Biochemist: A loop of this Lactobacillaceae flavodoxin carries a tryptophan, the second of an adjacent pair, that meets several side chains of our 66-residue minibinder.

The target is MKFAIAYFSETGTTKQAAERLGQVLKVTPLAIEATVPYTNADLNWQNDNSRANREQSGQATPPTAKPLTLPDFNVLFLGYPTWWGVPPMVIHDFLAHQTLAGKVVVPFATSGSSSPERGEAIIKQLLPKSDVKPAKRVNNFSIAQLKAWVQQLGY

The starting binder is MSRRMDFTFRSRGRERRAVVERTRARGWSLSIDGRPMPRSYRSFSAFYRAAEREFRKRGATFSPDF

Backbone model:
């Protein structure tokens, strides 16, 4: 099996999970980056008019992701924070520019308490020709916990 | 303009549904599993702190930004 890890992270929580997963899978995670970087003001969730709030509520033009070329893979682990119960809108653009038909996609999400199932359903809708596995909420997972999860997937 | 954010969260092993709404008449409000919390707020920041308390009472974290 050839693994790739791609993740989006603005506060570092998802990045930490991706880096630990990279140790388990023995691959270097690659960061998904918005073409227009988020500022601290853009991420002020207590301001209903912040960029992130407007993007997630459909009140802003959807963001785009910088091009990212993934290494050769059979299985992509896709990491993101959960913004208002769903993936950040930048994940939509990232996926639209990847060739994922026939590939396995394994979502992993970080969240305060939001369940990952709505994000999983969205990713399945975006990738109807991929094998999208059950999404996992991985906040503060240790390397041992991530290894156990990977083994449960059959890897 | 009204806004509505609808999401699920886990609370002590249970799947629950949160709805956050803004209307012109009432400002910001929260319902959990279809039951509205008693107050609404004109200020989103005051609402946000109240929502944090309601989630904490249920062993959960109110955070759109993890």
């Amino acid at each position: 099996m050839k693994f790739a890890i791609a993740y989006f992270s603005e506060t570092g929580t998802t990045k930490q999970a991706a880096e630990r997963l990279g140790q388990v899978l023995k691959v270097t995670p690659l960061a998904i980056e918005a073409t227009v970087p988020y500022t601290n003001a853009d991420l002020n969730w207590q301001n209903d008019n912040s960029r992130a709030n407007r993007e997630q509520s459909g009140q802003a033009t959807p963001p785009t992701a910088k091009p990212l070329t993934l290494p050769d893979f059979n299985v992509l682990f896709l990491g993101y924070p959960t913004w208002w119960g769903v993936p950040p809108m930048v994940i939509h653009d990232f996926l639209a520019h990847q060739t994922l038909a026939g590939k396995v996609v394994v979502p992993f999400a970080t969240s305060g308490s939001s369940s990952p199932e709505r994000g999983e359903a969205i990713i399945k809708q975006l990738l109807p020709k991929s094998d999208v596995k059950p999404a996992k909420r991985v906040n503060n997972f240790s390397i041992a916990q991530l290894k156990a999860w990977v083994q449960q997937l059959g890897y | 303009m009204s806004r509505r954010m609808d999401f699920t969260f886990r609370s002590r092993g249970r799947e629950r549904r949160a709805v956050v709404e803004r209307t012109r008449a009432r400002g910001w409000s929260l319902s959990i599993d279809g039951r509205p919390m008693p107050r609404s707020y004109r200020s989103f920041s005051a609402f946000y702190r109240a929502a944090e308390r309601e989630f904490r009472k249920r062993g959960a974290t109110f955070s759109p930004d993890f």

How do they fit together?

Structural biologist: That tryptophan is the target's W84, surrounded by the binder's M5, F7, V20, F44, F62 and P64. The binder's first strand runs from target D48 and N49 to a serine-rich loop, S111 to S115. All structures and outcomes here are computed predictions, plausible but untested.

Biochemist: What does the mutation F7M do?

Structural biologist: The modelled interface deteriorates. In the first strand, F7 rests against target W84 and G85, whereas methionine leaves both and only grazes S114. Losing the contact with the tryptophan probably explains the cost in this setting.

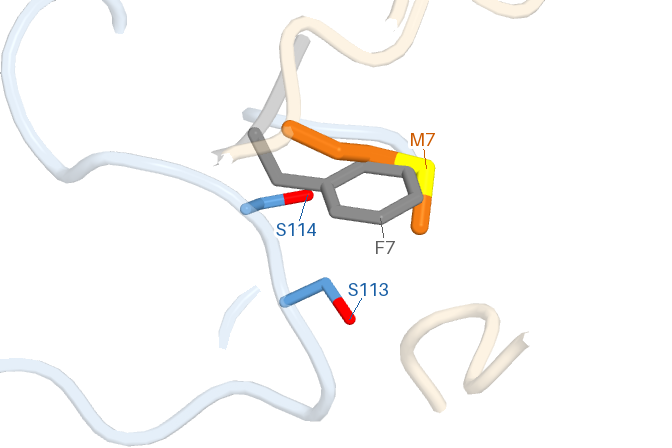
F7M near target S113 and S114, with the old binder laid onto the new pose, the old side chain gray, the new one orange and target residues blue. Dashes in these pictures mark polar contacts in a single prediction; some don't hold up in repeat predictions, and the text doesn't count them.

Biochemist: And M5Y, on the same strand?

Structural biologist: Predicted affinity is higher, and this variant becomes the parent sequence. Methionine touches only target W84. Tyrosine keeps that contact, reaches Q56 and S57, and hydrogen-bonds to the backbone of N53. A ring tipped with a hydroxyl seems well suited to a spot between an aromatic residue and a polar helix.

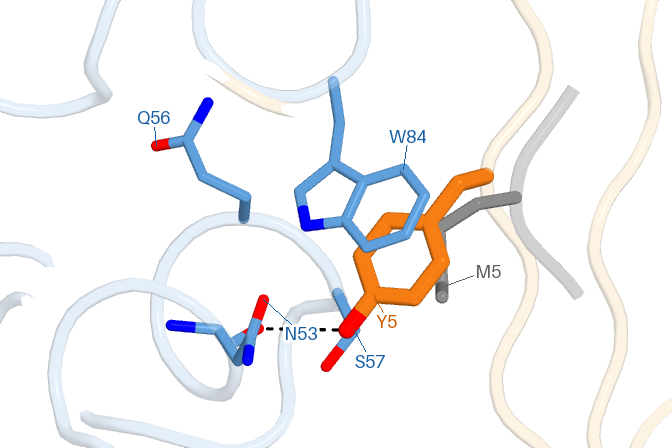
M5Y with target N53, Q56, S57 and W84.

Biochemist: What about tyrosine nearby, R3Y?

Structural biologist: The modelled interface deteriorates sharply, and the binder cannot be placed reliably. R3 hydrogen-bonds to target N49 and the backbone of D48 while lying along S57 and Q59. Tyrosine presumably cannot reproduce arginine's flexible reach and spread of hydrogen-bond donors.

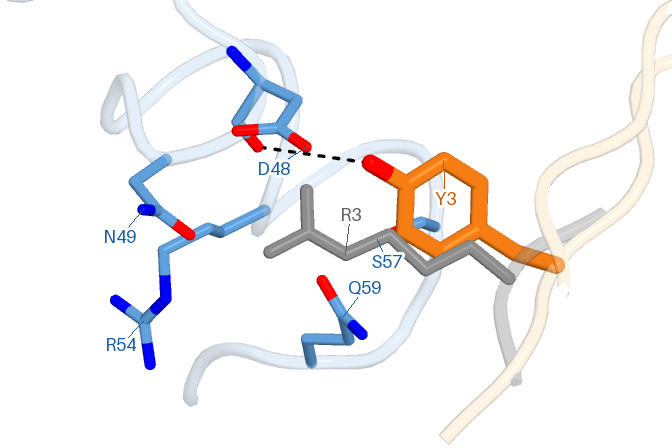
R3Y with target D48, N49, S57 and Q59.

Biochemist: How does Y5I+Y48L+P64L fare?

Structural biologist: Predicted affinity is much lower, with no dependable pose. The mutations remove Y5's hydroxyl, shrink the helix residue beside target Q46, and replace the loop proline that meets W45 and W84. Their separate effects are unknown.

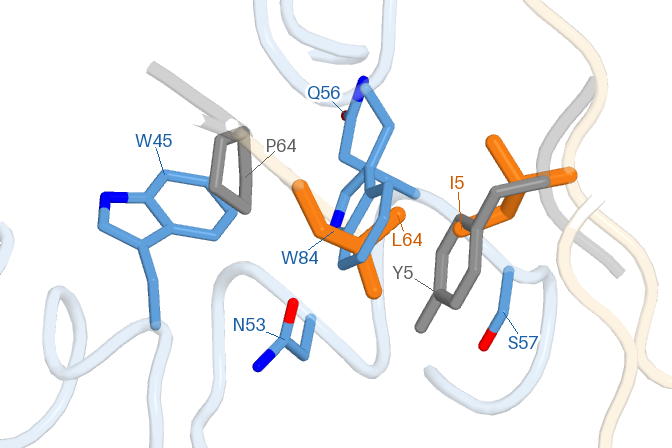
Y5I+P64L laid onto the earlier design's pose, with target W45, N53 and W84.

Biochemist: And S63A+P64I+D65F, all in the binder's tail loop?

Structural biologist: The modelled interface deteriorates badly, leaving the placement uncertain. S63 hardly reaches the target, but P64 shares a backbone hydrogen bond with W84, and D65 hydrogen-bonds to W45. Proline restricts backbone shape, so a distorted loop is one possible explanation.

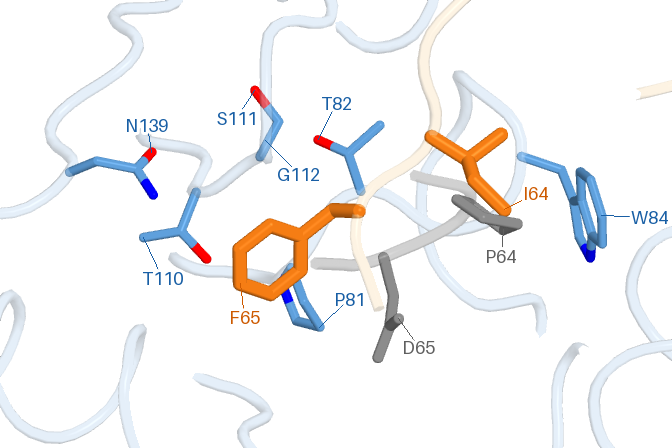
P64I+D65F near target T82, W84 and G112.

Biochemist: What happens with R10V+Y48L+F66N?

Structural biologist: Predicted affinity is much higher, and all three mutations enter the parent sequence. V10 keeps the backbone hydrogen bond to target S113, and L48 still touches Q46. At the binder's end, F66 only skims S111 and G112, while N66 hydrogen-bonds to the G112 backbone and, through its own backbone, to S114. A small amide plausibly suits this polar loop, though no mutation is isolated.

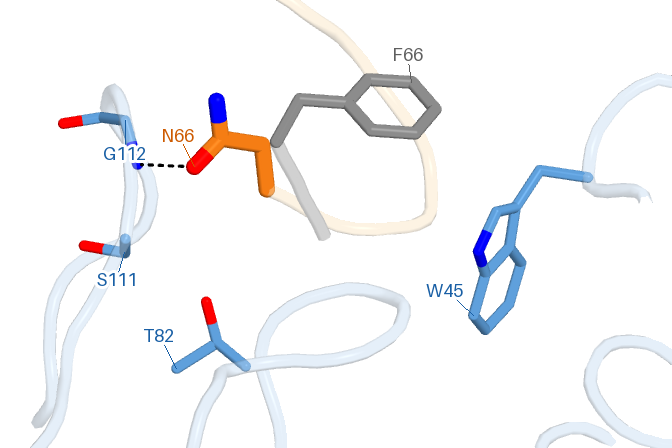
F66N with target T82, S111 and G112.

Biochemist: What does R3F+Y5E+E15L give?

Structural biologist: A large drop in predicted affinity. F3 touches target S57 and W84 but has none of arginine's hydrogen bonds, and E5 retains only the W84 contact. On the second strand, L15 removes a negative charge near target E117 but forfeits a hydrogen bond to S115. The lost polar contacts likely outweigh any relief from repulsion.

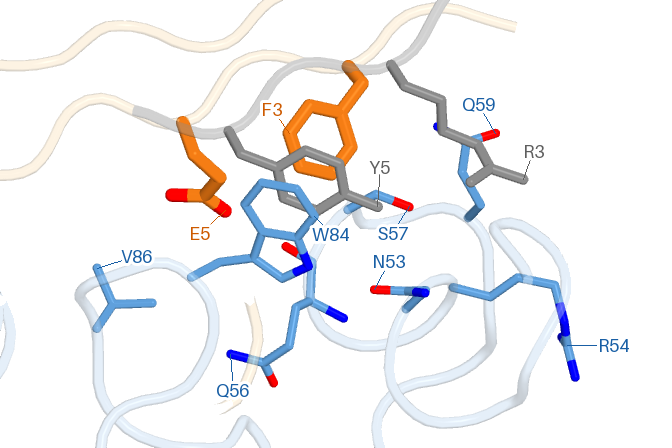
R3F+Y5E with target N53, S57, Q59 and W84.

Biochemist: And R3Y+V20I?

Structural biologist: The modelled interface deteriorates severely, and no trustworthy pose emerges. Isoleucine adds bulk where the second strand meets target W84, but R3Y alone has a similar effect in an earlier parent, so we learn little about V20I.

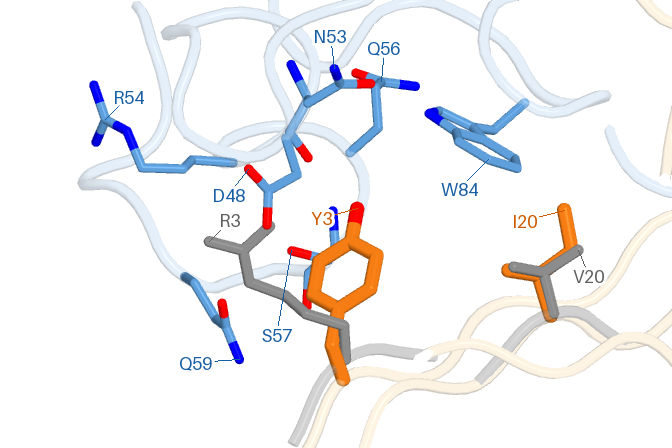
R3Y+V20I laid onto the earlier design's pose, with target D48, Q59 and W84.

Biochemist: How about F9Q?

Structural biologist: Predicted affinity is lower. Glutamine keeps phenylalanine's contact with target S113 and even adds a hydrogen bond there. Nearby, binder T8 and E15 lose hydrogen bonds to S115, while T8 gains one to E117. These exchanges don't clearly explain the result.

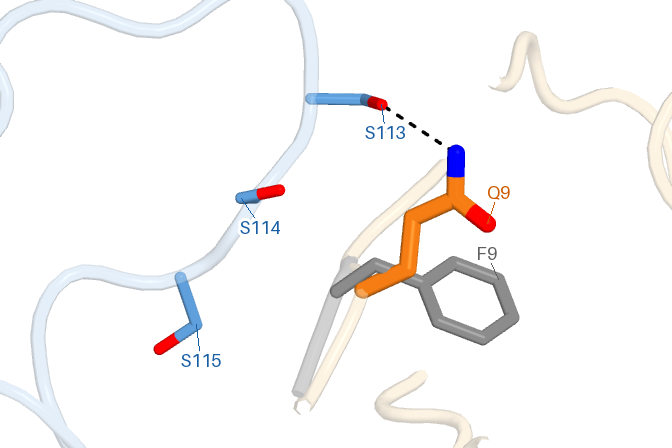
F9Q with target S113, S114 and S115.

Biochemist: What comes of R3K+F7L+P64K?

Structural biologist: The modelled interface deteriorates greatly. K3 keeps the charge and the bond to the target's D48 backbone, but loses hydrogen bonds to N49 and Q59. L7 touches W84 but no longer G85. K64 stays against both tryptophans without the backbone bond to W84. Several partial losses may be adding up.

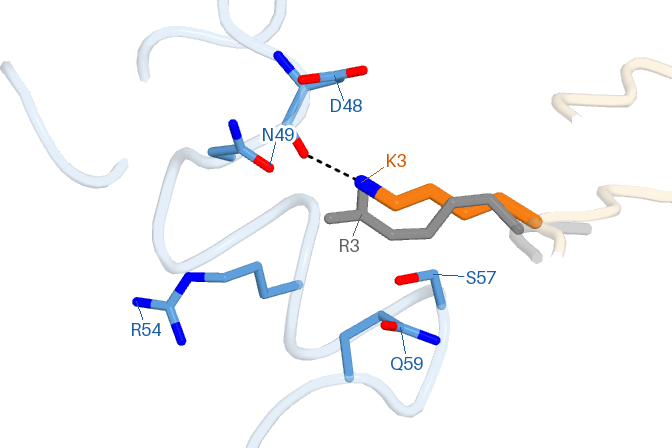
R3K with target D48, N49 and Q59.

Biochemist: And F7Q+P64F?

Structural biologist: Predicted affinity falls a long way, and the binder shifts. Both positions leave target W84, with Q7 touching S113 and F64 only W45. Binder R3 also loses its hydrogen bond to N49. Disturbing two neighbours of W84 together appears to unsettle the wider interface.

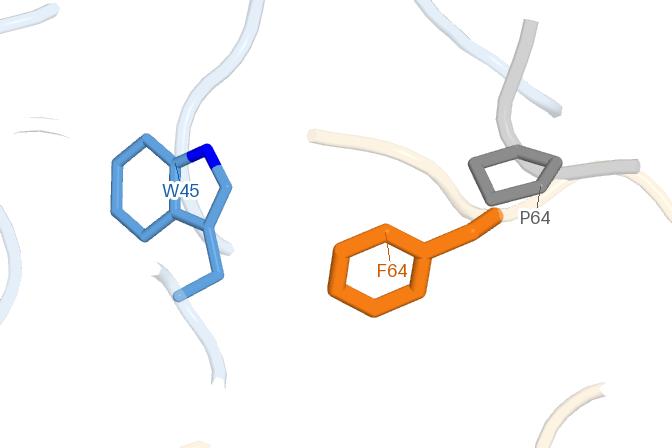
P64F with target W45, the old binder laid onto the new pose.

Biochemist: What is the outcome for D6I+T8S+L48N?

Structural biologist: Much lower predicted affinity. In the first strand, I6 loses aspartate's salt bridge to target R118, and S8 loses threonine's side-chain hydrogen bond to S115, although both keep their backbone bonds. N48 gains a hydrogen bond to Q46, apparently too little to compensate, and binder Y5 slips from N53 and Q56.

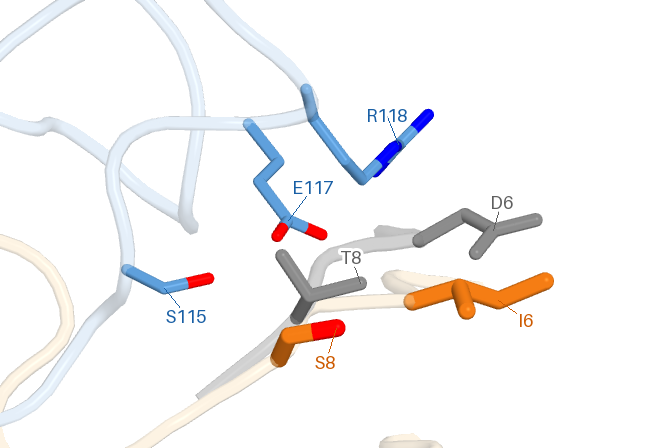
D6I+T8S with target S115, E117 and R118.

Biochemist: And the pair R3Y+F7Q?

Structural biologist: The modelled interface deteriorates drastically, without a credible pose. The variant gives up both arginine's donors near target N49 and the nonpolar ring against W84. R3Y may be enough to account for that.

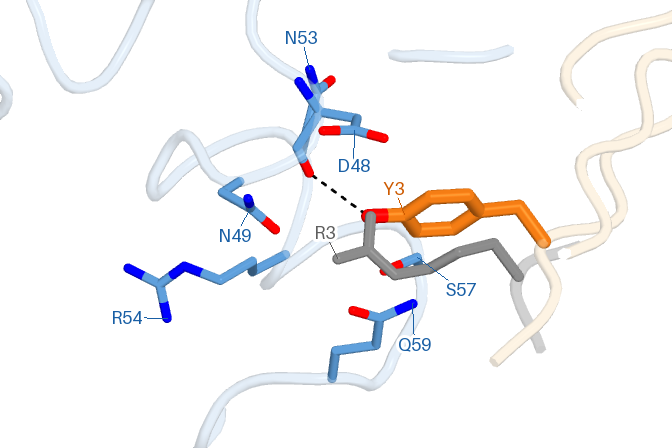
R3Y with target D48, N49 and Q59.

Biochemist: What about P64R+N66F?

Structural biologist: Predicted affinity is far lower, and the binder's position is unresolved. A long, charged side chain replaces the proline between target W45 and W84, and phenylalanine returns where N66 hydrogen-bonds to the G112 backbone. Either could disturb the tail.

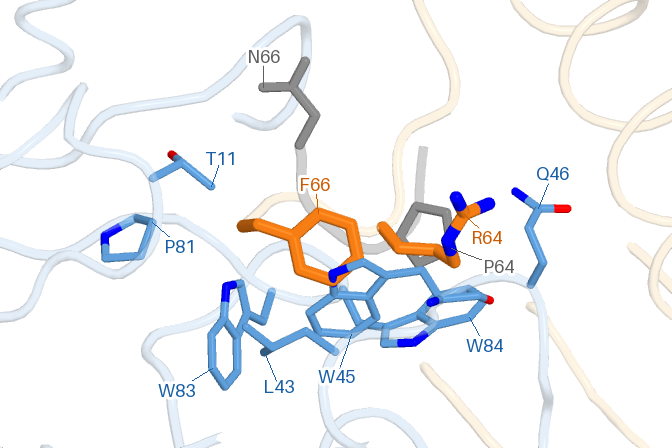
P64R+N66F laid onto the earlier design's pose, with target W45, W83 and W84.

Biochemist: How does R3Q do on its own?

Structural biologist: The modelled interface deteriorates. Glutamine still lies along target S57 and Q59, but the hydrogen bonds to D48, N49 and Q59 disappear, even as binder R22 picks up a salt bridge to D48. Polarity alone seems insufficient without arginine's length and guanidinium group.

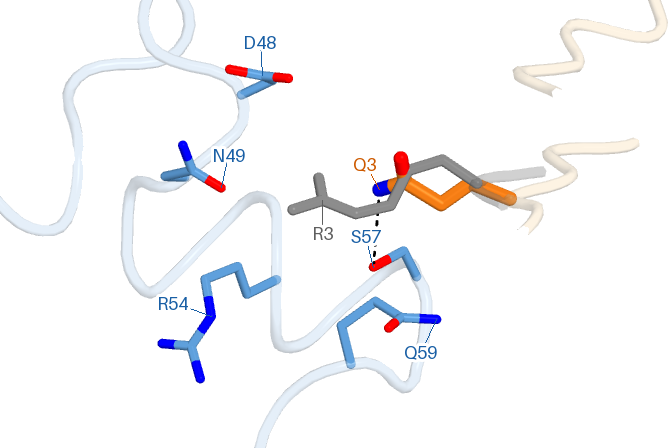
R3Q with target D48, N49, S57 and Q59.

Biochemist: And F7M+F9V?

Structural biologist: Predicted affinity is higher, making this the new parent sequence. Here M7 keeps the contacts with target W84 and G85, and V9 still touches S113. Binder T8 trades its side-chain bond to S115 for one to E117, and E15 moves away from E117's like charge.

Methionine thus behaves differently than in the starting binder, perhaps because of V9 or the mutations inherited since. The T8 exchange also occurs with F9Q, so it cannot by itself explain the gain.

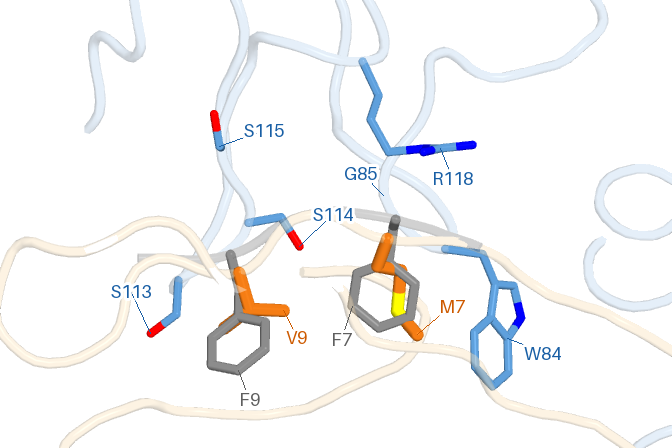
F7M+F9V with target W84, G85 and S113.

Biochemist: What does A60T+F62Y do?

Structural biologist: The modelled interface deteriorates steeply, with no reliable placement. In the tail loop, A60 only brushes target S113, while F62 sits against W84. Both mutations add bulk and a hydroxyl, which may be hard to accommodate so close to the target.

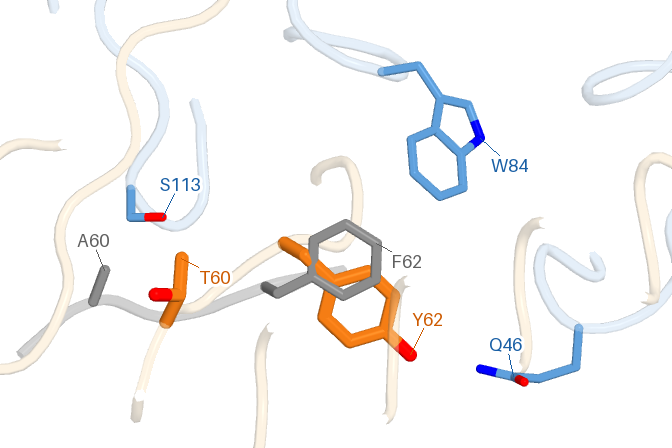
A60T+F62Y with target Q46, W84 and S113.

Biochemist: And E15Q+P64E+D65G?

Structural biologist: Predicted affinity drops substantially. Q15 loses the hydrogen bond to target S115, E64 keeps W45 but leaves W84, and G65 makes only glancing contacts. Binder T61 also loses hydrogen bonds to S113. Removing proline and adding glycine probably loosens the loop.

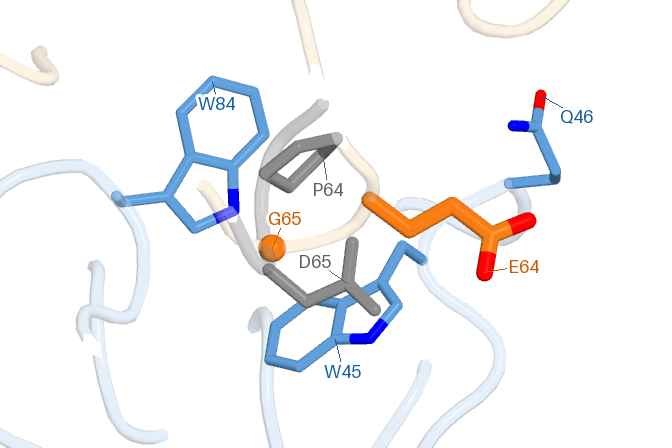
P64E+D65G with target W45, Q46 and W84, the old binder laid onto the new pose.

Biochemist: What about R3Q+P64W+D65V?

Structural biologist: The modelled interface deteriorates heavily, and the pose is in doubt. R3Q is already unfavourable alone in an earlier parent. Here it comes with a bulky ring in proline's place between target W45 and W84, and valine replacing the aspartate beside W45, which may compound the loss.

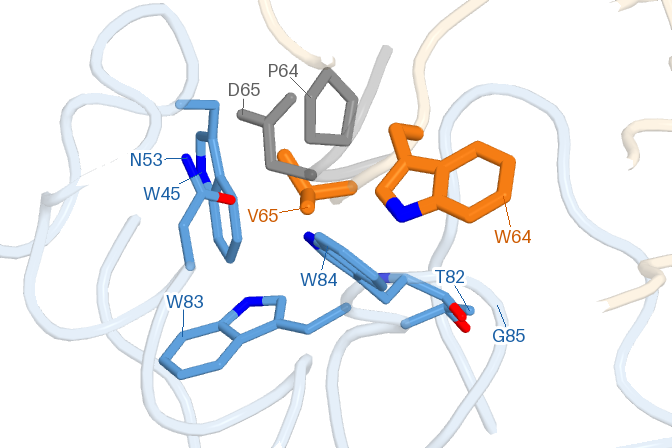
R3Q+P64W+D65V, showing the P64W and D65V side chains with target W45, W83 and W84.

Biochemist: Which design comes out best overall?

Structural biologist: The one carrying M5Y+F7M+F9V+R10V+Y48L+F66N. Its predicted affinity is much higher than the starting binder's, and its interface is modelled with confidence.

Its sequence is MSRRYDMTVVSRGRERRAVVERTRARGWSLSIDGRPMPRSYRSFSAFLRAAEREFRKRGATFSPDN

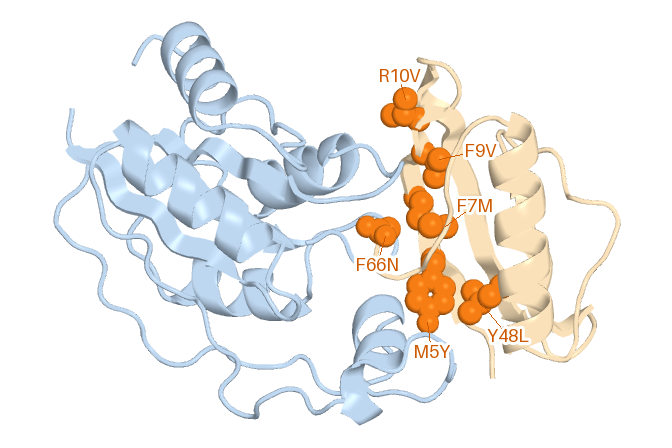
The whole final complex, with the target pale blue, the binder pale orange and side chains that differ from the start as orange spheres.

Biochemist: So what does this target want from a binder?

Structural biologist: The predictions favor a nonpolar cradle for target W84, edged with well-placed hydrogen bonds. Binder Y5, M7, V20, F44, F62 and P64 form that cradle. Tyrosine at 5 also reaches the N53 backbone, and position 7 can be phenylalanine or, in a suitable background, methionine.

At one edge they favor arginine at 3, facing target D48, N49 and Q59. At the other, they favor backbone pairing of binder 8 and 10 with target S115 and S113, a nonpolar residue at 9, and, within a combined change, asparagine at 66 beside G112. The best design also keeps D6 by target R118, threonine at 8 and a nonpolar side chain at 48 against Q46.

They argue against replacing R3, adding hydroxyls at 60 and 62 together, or disturbing P64, although that proline is only ever changed alongside other residues. They also caution against trading a nonpolar side chain for a polar one merely to gain a hydrogen bond, since the variants that do so at 9 and 48 both have lower predicted affinity.